Designing a small helical binder for an ESAT-6-like protein

How does a small protein grip a surface that is both greasy and charged? On this ESAT-6-like protein from Actinomycetes, the site is largely helical, with tryptophans lying among arginines and glutamates. A partner has to cover the rings without stranding the charges.

The target sequence: MAHSFDELVEIQRAANQAHNRVEELRDSYGPPASSTWTGEQTETWETAWRAWRDLARDVQTAVTEHAQEQGQSRHEVEEALKKAVRHGYEA

The starting binder, 88 residues long: EEEEEEEDEEEEELYEFFFKADEKLEEYGKKNRGSRIYQNLKEFIYFIFSILFSDSKEEREEHFDELIELLERNPNLVEEFFRILLAQ

Here is the predicted structure of the unmutated complex.
Amino acid sequence: MAHSFDELVEIQRAANQAHNRVEELRDSYGPPASSTWTGEQTETWETAWRAWRDLARDVQTAVTEHAQEQGQSRHEVEEALKKAVRHGYEA
Amino acid sequence: EEEEEEEDEEEEELYEFFFKADEKLEEYGKKNRGSRIYQNLKEFIYFIFSILFSDSKEEREEHFDELIELLERNPNLVEEFFRILLAQ
Repeated sequence: MAHSFDELVEIQRAANQAHNRVEELRDSYGPPASSTWTGEQTETWETAWRAWRDLARDVQTAVTEHAQEQGQSRHEVEEALKKAVRHGYEA
Repeated sequence: EEEEEEEDEEEEELYEFFFKADEKLEEYGKKNRGSRIYQNLKEFIYFIFSILFSDSKEEREEHFDELIELLERNPNLVEEFFRILLAQ
């Protein structure tokens, strides 16, 4: 069963939060090319990265299924999704 | 209609390639923890994912610039990327 559009929005928001976490860790530890990350820092970053990667994959899968079910292109679904996430849900 | 399906299929293949690539890099990292090569490749993949999946044009452009700088500092990085992927 394909995800509803509201479910797509929630998955995308979770992916955005995970992405922000990866960015926060990268900013905190410094660039790996000019910094020596401890094993603990590397493990922490990899855990955050893995969470984002898996959510990004979930979004792409859900977008494909939703587009196919609705007879839309992926592009149409992605544009609607970006707009909905940017505006958020309001009461 | 047929053109839209081919574009969607090509996008799916591209995304799957990079999702698979990250999984292989993770396996490499388990055996090469703390490797500078691994850390550079994780940055490489990170910037690519940001460019592909970010919904902000400004963020995509920023990470594209960062990707270019990474490649300039590490001119063999793309070769190393494919070497690791093909070795597995």

All structures and effects on binding here came from computer prediction, not from laboratory tests. Each step mutated the binder and was compared with the baseline, the best design up to that point.

We began in the binder's first helix, with serine in place of Asp8, aspartate in place of Glu11, glutamate in place of Tyr15 and methionine in place of Phe19. Asp8 and Glu11 had held target Arg74, Tyr15 lay against target Gln60, and Phe19 covered target Arg53, Ala56 and Arg57. Predicted binding moved downward. Glu15 hydrogen-bonded to Gln60, but the hold on Arg74 loosened and Met19 missed Arg53. Any of these changes could have contributed.

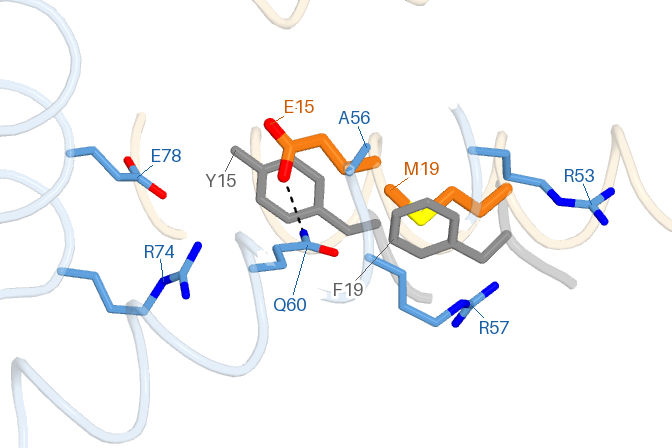
Methionine in place of Phe19 and glutamate in place of Tyr15, near target Arg53, Arg57 and Gln60, with old side chains gray, new ones orange and target residues blue. Only one of the repeated predictions is pictured each time, with dashes for its possible hydrogen bonds; the description keeps to bonds found in a majority of the models.

Next came aspartate in place of Glu12, which hydrogen-bonded to target Thr64. The change was neutral for predicted binding. The shorter acid kept that bond and added a salt bridge to target Arg74, without evident benefit.

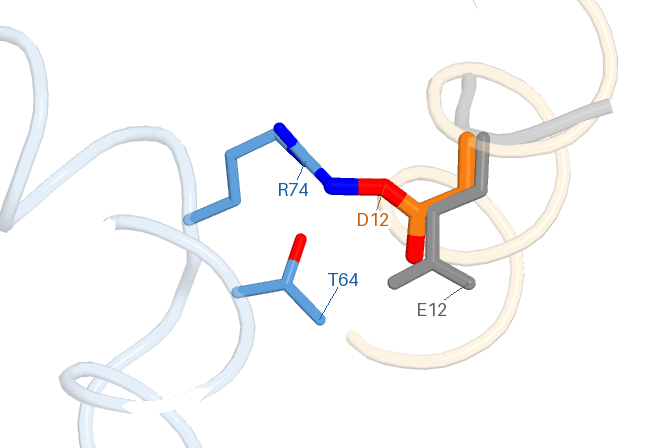
Aspartate in place of Glu12, with target Thr64 and Arg74.

We then tried glutamine in place of Asp55, a loop residue that only grazed target Asn16, Lys82 and Val85. On its own, it appeared to favor modelled binding, and it entered the baseline. Gln55 rested against Asn16 and made a backbone hydrogen bond with target Arg86. A longer, uncharged side chain may have settled more easily there.

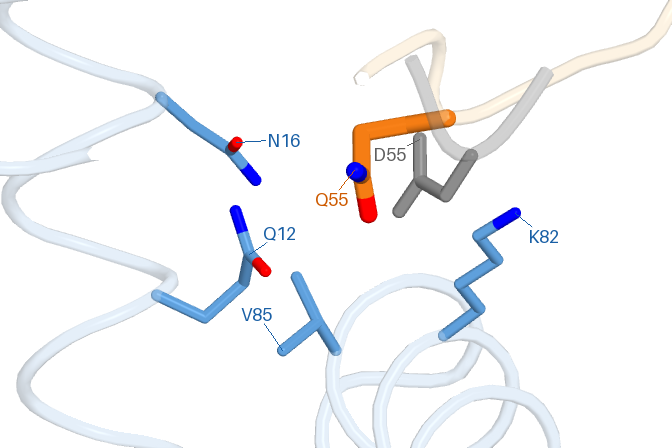
Glutamine in place of Asp55, with target Asn16, Lys82 and Val85.

The following step combined glycine in place of Asp8, lysine in place of Glu12, leucine in place of Phe49 and glutamine in place of His63. The first two sat near target Arg74, Phe49 lay on target Trp49 and Trp52, and His63 hydrogen-bonded to target Glu23. The prediction suggested little effect on affinity. The replacements kept much the same partners, and leucine probably supplied enough nonpolar surface for both tryptophans.

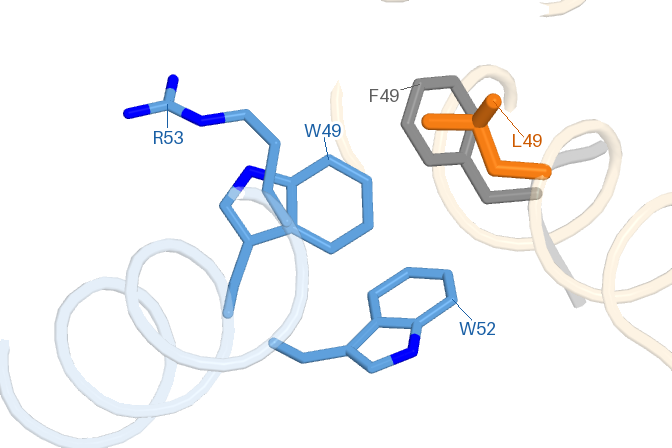
Leucine in place of Phe49, with target Trp49, Trp52 and Arg53.

With tryptophan in place of Glu12, then resting against target Arg74, the model showed no real change in affinity. The ring lay on target Gln60 and Thr64 instead. This position seemed to accept very different side chains.

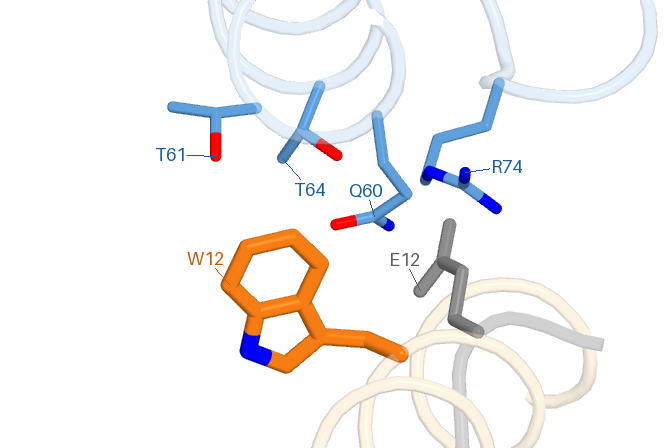
Tryptophan in place of Glu12, with target Gln60, Thr64 and Arg74.

Then came asparagine in place of Phe49, the ring against target Trp49 and Trp52. This was expected to weaken binding greatly. Asparagine still touched both, but a small polar amide presumably made a poor cover for their rings. Touching a residue is not the same as suiting it.

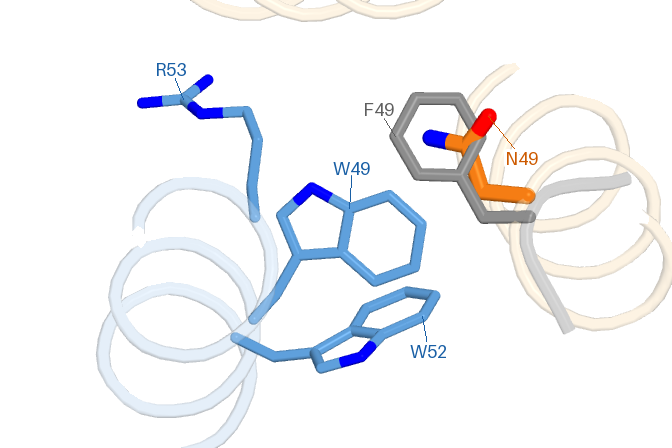
Asparagine in place of Phe49, with target Trp49, Trp52 and Arg53.

Another step brought serine in place of Phe19, leucine in place of Tyr46, methionine in place of Phe49 and threonine in place of Gln55. Phe19 had covered target Arg53 and Arg57, and Gln55 touched target Asn16. Tyr46 and Phe49 shared the target's tryptophans, with Tyr46 also hydrogen-bonding to target Glu23. Computed binding fell. Met49 kept its partners, but Leu46 lost target Trp45 and Glu23, Ser19 made little contact, and Thr55 shifted to target Lys82. No single cause could be separated out.

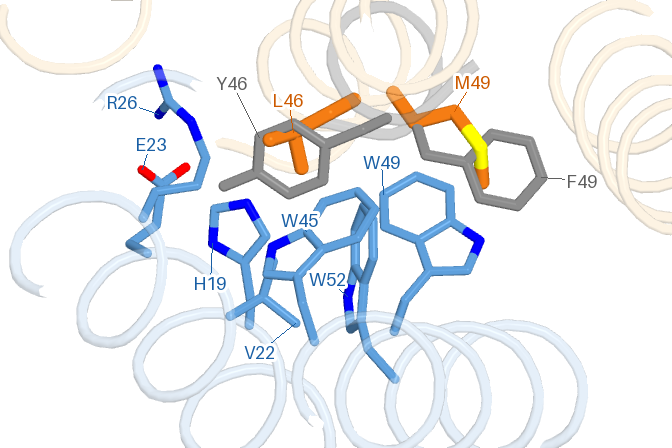
Leucine in place of Tyr46 and methionine in place of Phe49, with target Glu23, Trp45, Trp49 and Trp52.

In the second helix we tried phenylalanine in place of Tyr38, leucine in place of Asn40, aspartate in place of Glu43 and methionine in place of Phe49. Tyr38 had hydrogen-bonded to target Glu46, Asn40 brushed target Ala33, Glu43 paired with target Arg26, and Phe49 met the tryptophans. The set made little difference to predicted binding. Phe38 lost the hydrogen bond, while Asp43 kept the salt bridge and Met49 the packing, which may have been enough.

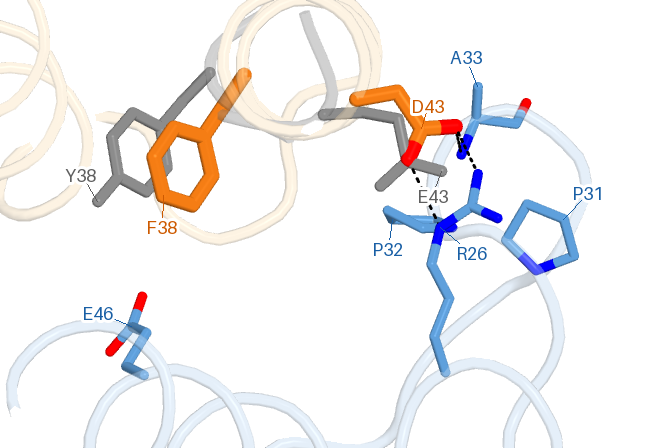
Aspartate in place of Glu43 and phenylalanine in place of Tyr38, with target Arg26, Ala33 and Glu46.

Next were serine in place of Phe19, methionine in place of Lys42, valine in place of Tyr46 and serine in place of Gln55. Lys42 had lain on target Trp45 and Trp49, and Tyr46 spanned those rings along with target Val22, Arg26 and Trp52. Phe19 still covered the arginines, and Gln55 still touched target Asn16. Together they appeared to favor modelled binding, and all were carried forward. Met42 met target Trp45 and Glu46, Val46 kept only Trp45 and Trp49, Ser19 touched target Arg53 and Arg57, and Ser55 had no lasting contact. Less bulk and less charge beside the tryptophans may have let the helix seat better, though no mutation could claim the credit alone.

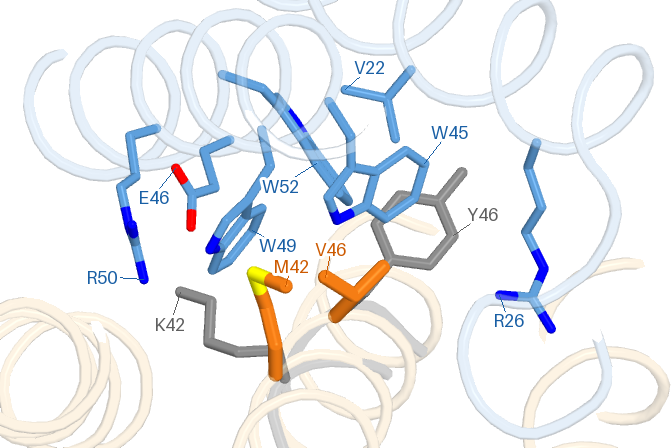
Valine in place of Tyr46 and methionine in place of Lys42, with target Trp45, Glu46 and Trp49.

We then combined phenylalanine in place of Asp8, glutamate in place of Phe49, leucine in place of Phe53 and glutamate in place of Arg73. Asp8 now bonded to target His75, and Arg73 skimmed target Ser34. The phenylalanines together covered target Ala15, Asn16, His19, Trp49, Trp52 and Ala56. The prediction pointed to a large loss of affinity, and the model could not place the binder reliably. A charge against the tryptophans was a likely culprit, given the asparagine result, but it was not tested alone.

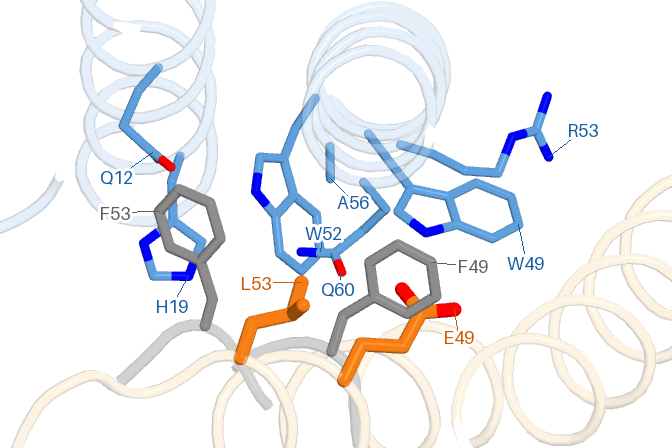
Leucine in place of Phe53 and glutamate in place of Phe49, with target His19, Trp49 and Trp52.

The next variant had phenylalanine in place of Ser19, tyrosine in place of His63 and leucine in place of Ile84. Ser19 touched target Arg53 and Arg57, His63 scarcely reached target Glu23, and Ile84 had no regular partner. Computed affinity dropped sharply. Phe19 met the same arginines and Tyr63 bonded to target His19 and Glu23, while the first helix gave up bonds to target His75 and engaged Arg74. The contacts did not explain so large a loss.

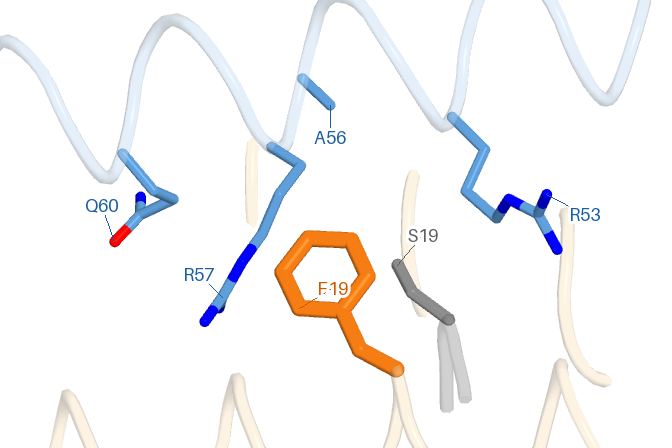
Phenylalanine in place of Ser19, with target Arg53 and Arg57.

Phenylalanine in place of Val46, which sat on target Trp45 and Trp49, was expected to weaken binding severely. The ring also reached target His19, Val22, Glu23 and Trp52, while binder Asp8 let go of target His75. Since tyrosine had served here earlier, the ring may have disturbed this particular baseline's seating, or met Glu23 without a hydroxyl to offer.

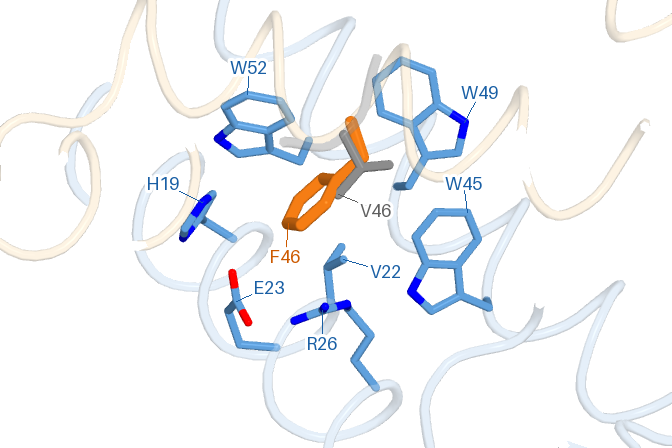
Phenylalanine in place of Val46, with target Glu23, Trp45, Trp49 and Trp52.

We next tried glutamate in place of Asp8, aspartate in place of Glu16, aspartate in place of Glu26 and leucine in place of Gln39. The old residues had met target His75, Arg57 (faintly), Arg50 and Arg53, and Pro32, respectively. Predicted binding moved neither up nor down. Glu8 kept His75, Asp16 paired with Arg57, Asp26 paired with Arg50, and Leu39 stayed on Pro32. Acid length seemed to matter little.

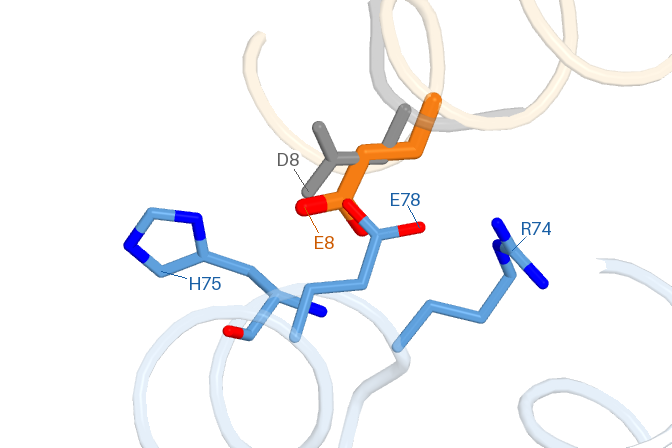
Glutamate in place of Asp8, with target Arg74, His75 and Glu78.

Then came lysine in place of Gln39, valine in place of Ile45 and leucine in place of Phe47. These had touched target Pro32, Trp49 and, marginally, Arg26. The combination helped predicted binding and became the baseline. Lys39 added packing on target Trp37 and a hydrogen bond to the backbone of target Ser35, and binder Met42 also reached Trp37. Val45 and Leu47 kept the old contacts. A better hold on the target's loop was a plausible reason, though the mutations were not separated.

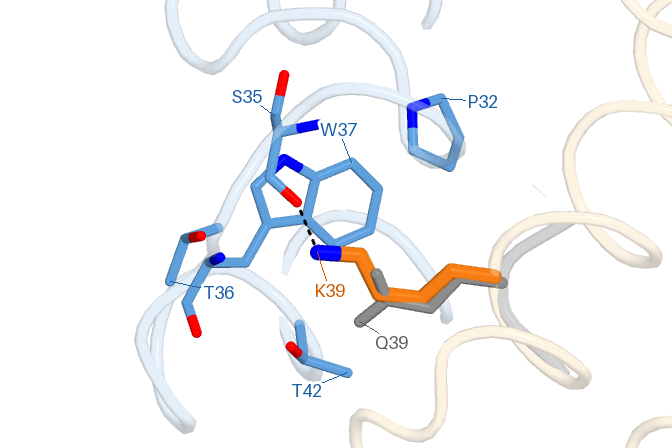
Lysine in place of Gln39, with target Pro32, Ser35 and Trp37.

Taken alone, lysine in place of Tyr15, which lay over target Ala56 and Gln60, appeared to disfavor modelled binding. Lysine hardly reached Gln60. The ring probably provided cover that a flexible, charged chain could not, consistent with the earlier set containing glutamate here.

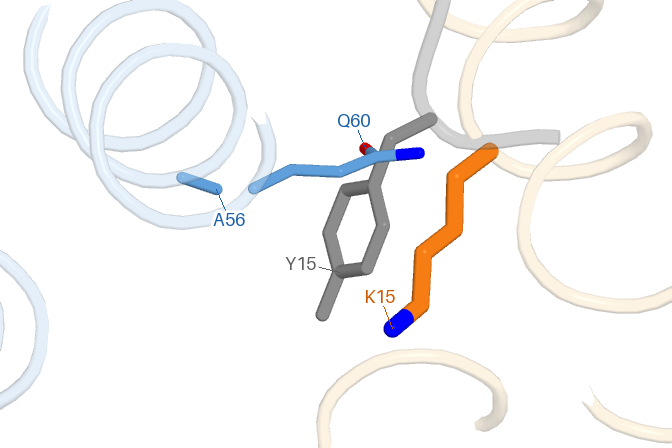
Lysine in place of Tyr15, with target Ala56 and Gln60.

For valine in place of Ile68, a third-helix residue with no regular target partner, the prediction suggested unchanged affinity. Valine also stayed clear of the target, and the binder apparently tolerated the trimming.

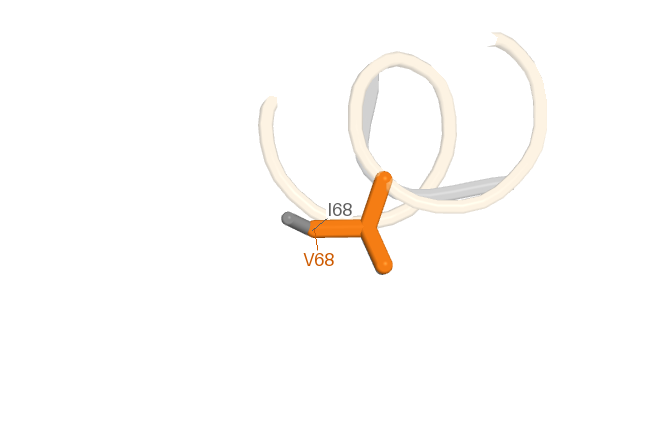
Valine in place of Ile68, with no target residue near enough to draw.

Another step joined leucine in place of Glu12, serine in place of Asp22 and tyrosine in place of His63. Glu12 had bonded to target Thr64 and Arg74, and His63 only skirted target Glu23. Asp22 hydrogen-bonded to target Trp49 and paired with target Arg50 and Arg53. Computed affinity declined. Leu12 made little contact, Tyr63 again bonded to target His19 and Glu23, and Ser22 traded the salt bridges for a hydrogen bond to Arg53. The lost charge was a reasonable suspect, but so was Tyr63, present in the earlier losing set too.

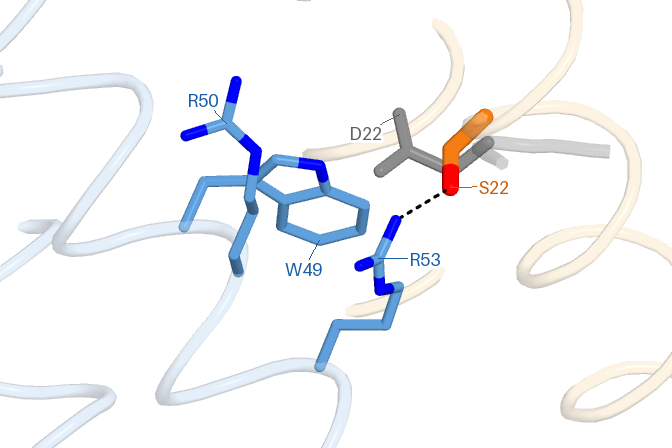
Serine in place of Asp22, with target Trp49, Arg50 and Arg53.

We also tried methionine in place of Glu5, tyrosine in place of Glu16, asparagine in place of Arg36 and proline in place of Phe53. Glu5 had touched target Ser73, Glu16 grazed target Arg57, and Arg36 bonded to the backbone of target Ala33. Phe53 lay among target Ala15, Asn16, His19, Trp52 and Ala56. The set was expected to weaken binding greatly. Of the new residues, only Met5 stayed in contact. Proline removed a well-surrounded ring and may have distorted the helix, although the other mutations could have contributed.

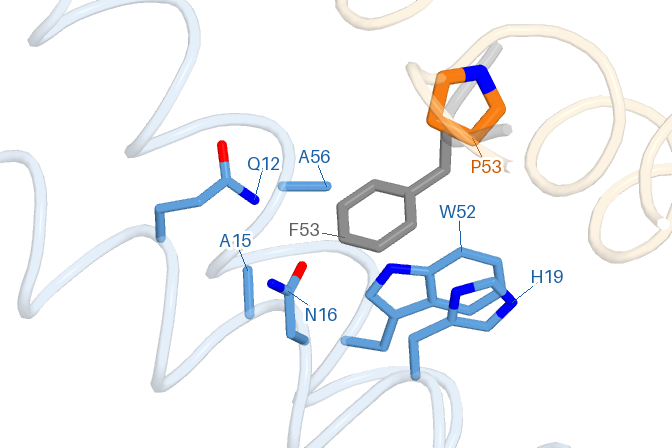
Proline in place of Phe53, with target Ala15, Asn16, His19, Trp52 and Ala56.

The best design was therefore the baseline carrying Ser19, Lys39, Met42, Val45, Val46, Leu47 and Ser55. Its predicted binding was far better than the starting design's, with a confidently modelled interface.

Its sequence: EEEEEEEDEEEEELYEFFSKADEKLEEYGKKNRGSRIYKNLMEFVVLIFSILFSSSKEEREEHFDELIELLERNPNLVEEFFRILLAQ

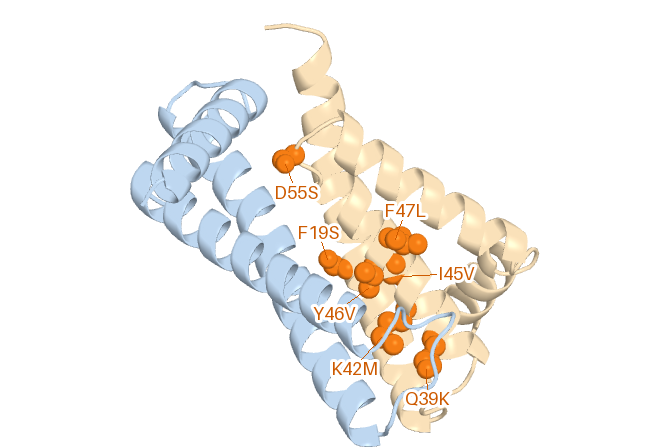
The final complex, with the target pale blue, the binder pale orange and side chains that differ from the start as orange spheres.

So what does this target want? The predictions favored a nonpolar face on the binder's second helix, with Met42, Val45, Val46 and Phe49 over the target's tryptophans and Phe53 beside target His19 and Trp52. Leucine or methionine passed at position 49 within larger sets, and valine was preferred to phenylalanine at 46. The first helix was best served by a ring at 15, over target Ala56 and Gln60.

Around that core, the favored design paired binder Asp22, Glu23 and Glu26 with target Arg50, Arg53 and Arg57, and binder Glu43 and Glu66 with target Arg26, while Lys39 held the target's loop. Binder positions 12 and 68 were forgiving. The predictions argued against polar or charged residues at 49 and 15 and, less directly, against proline at 53 and tyrosine at 63. Extra contacts alone did not make a better predicted binder.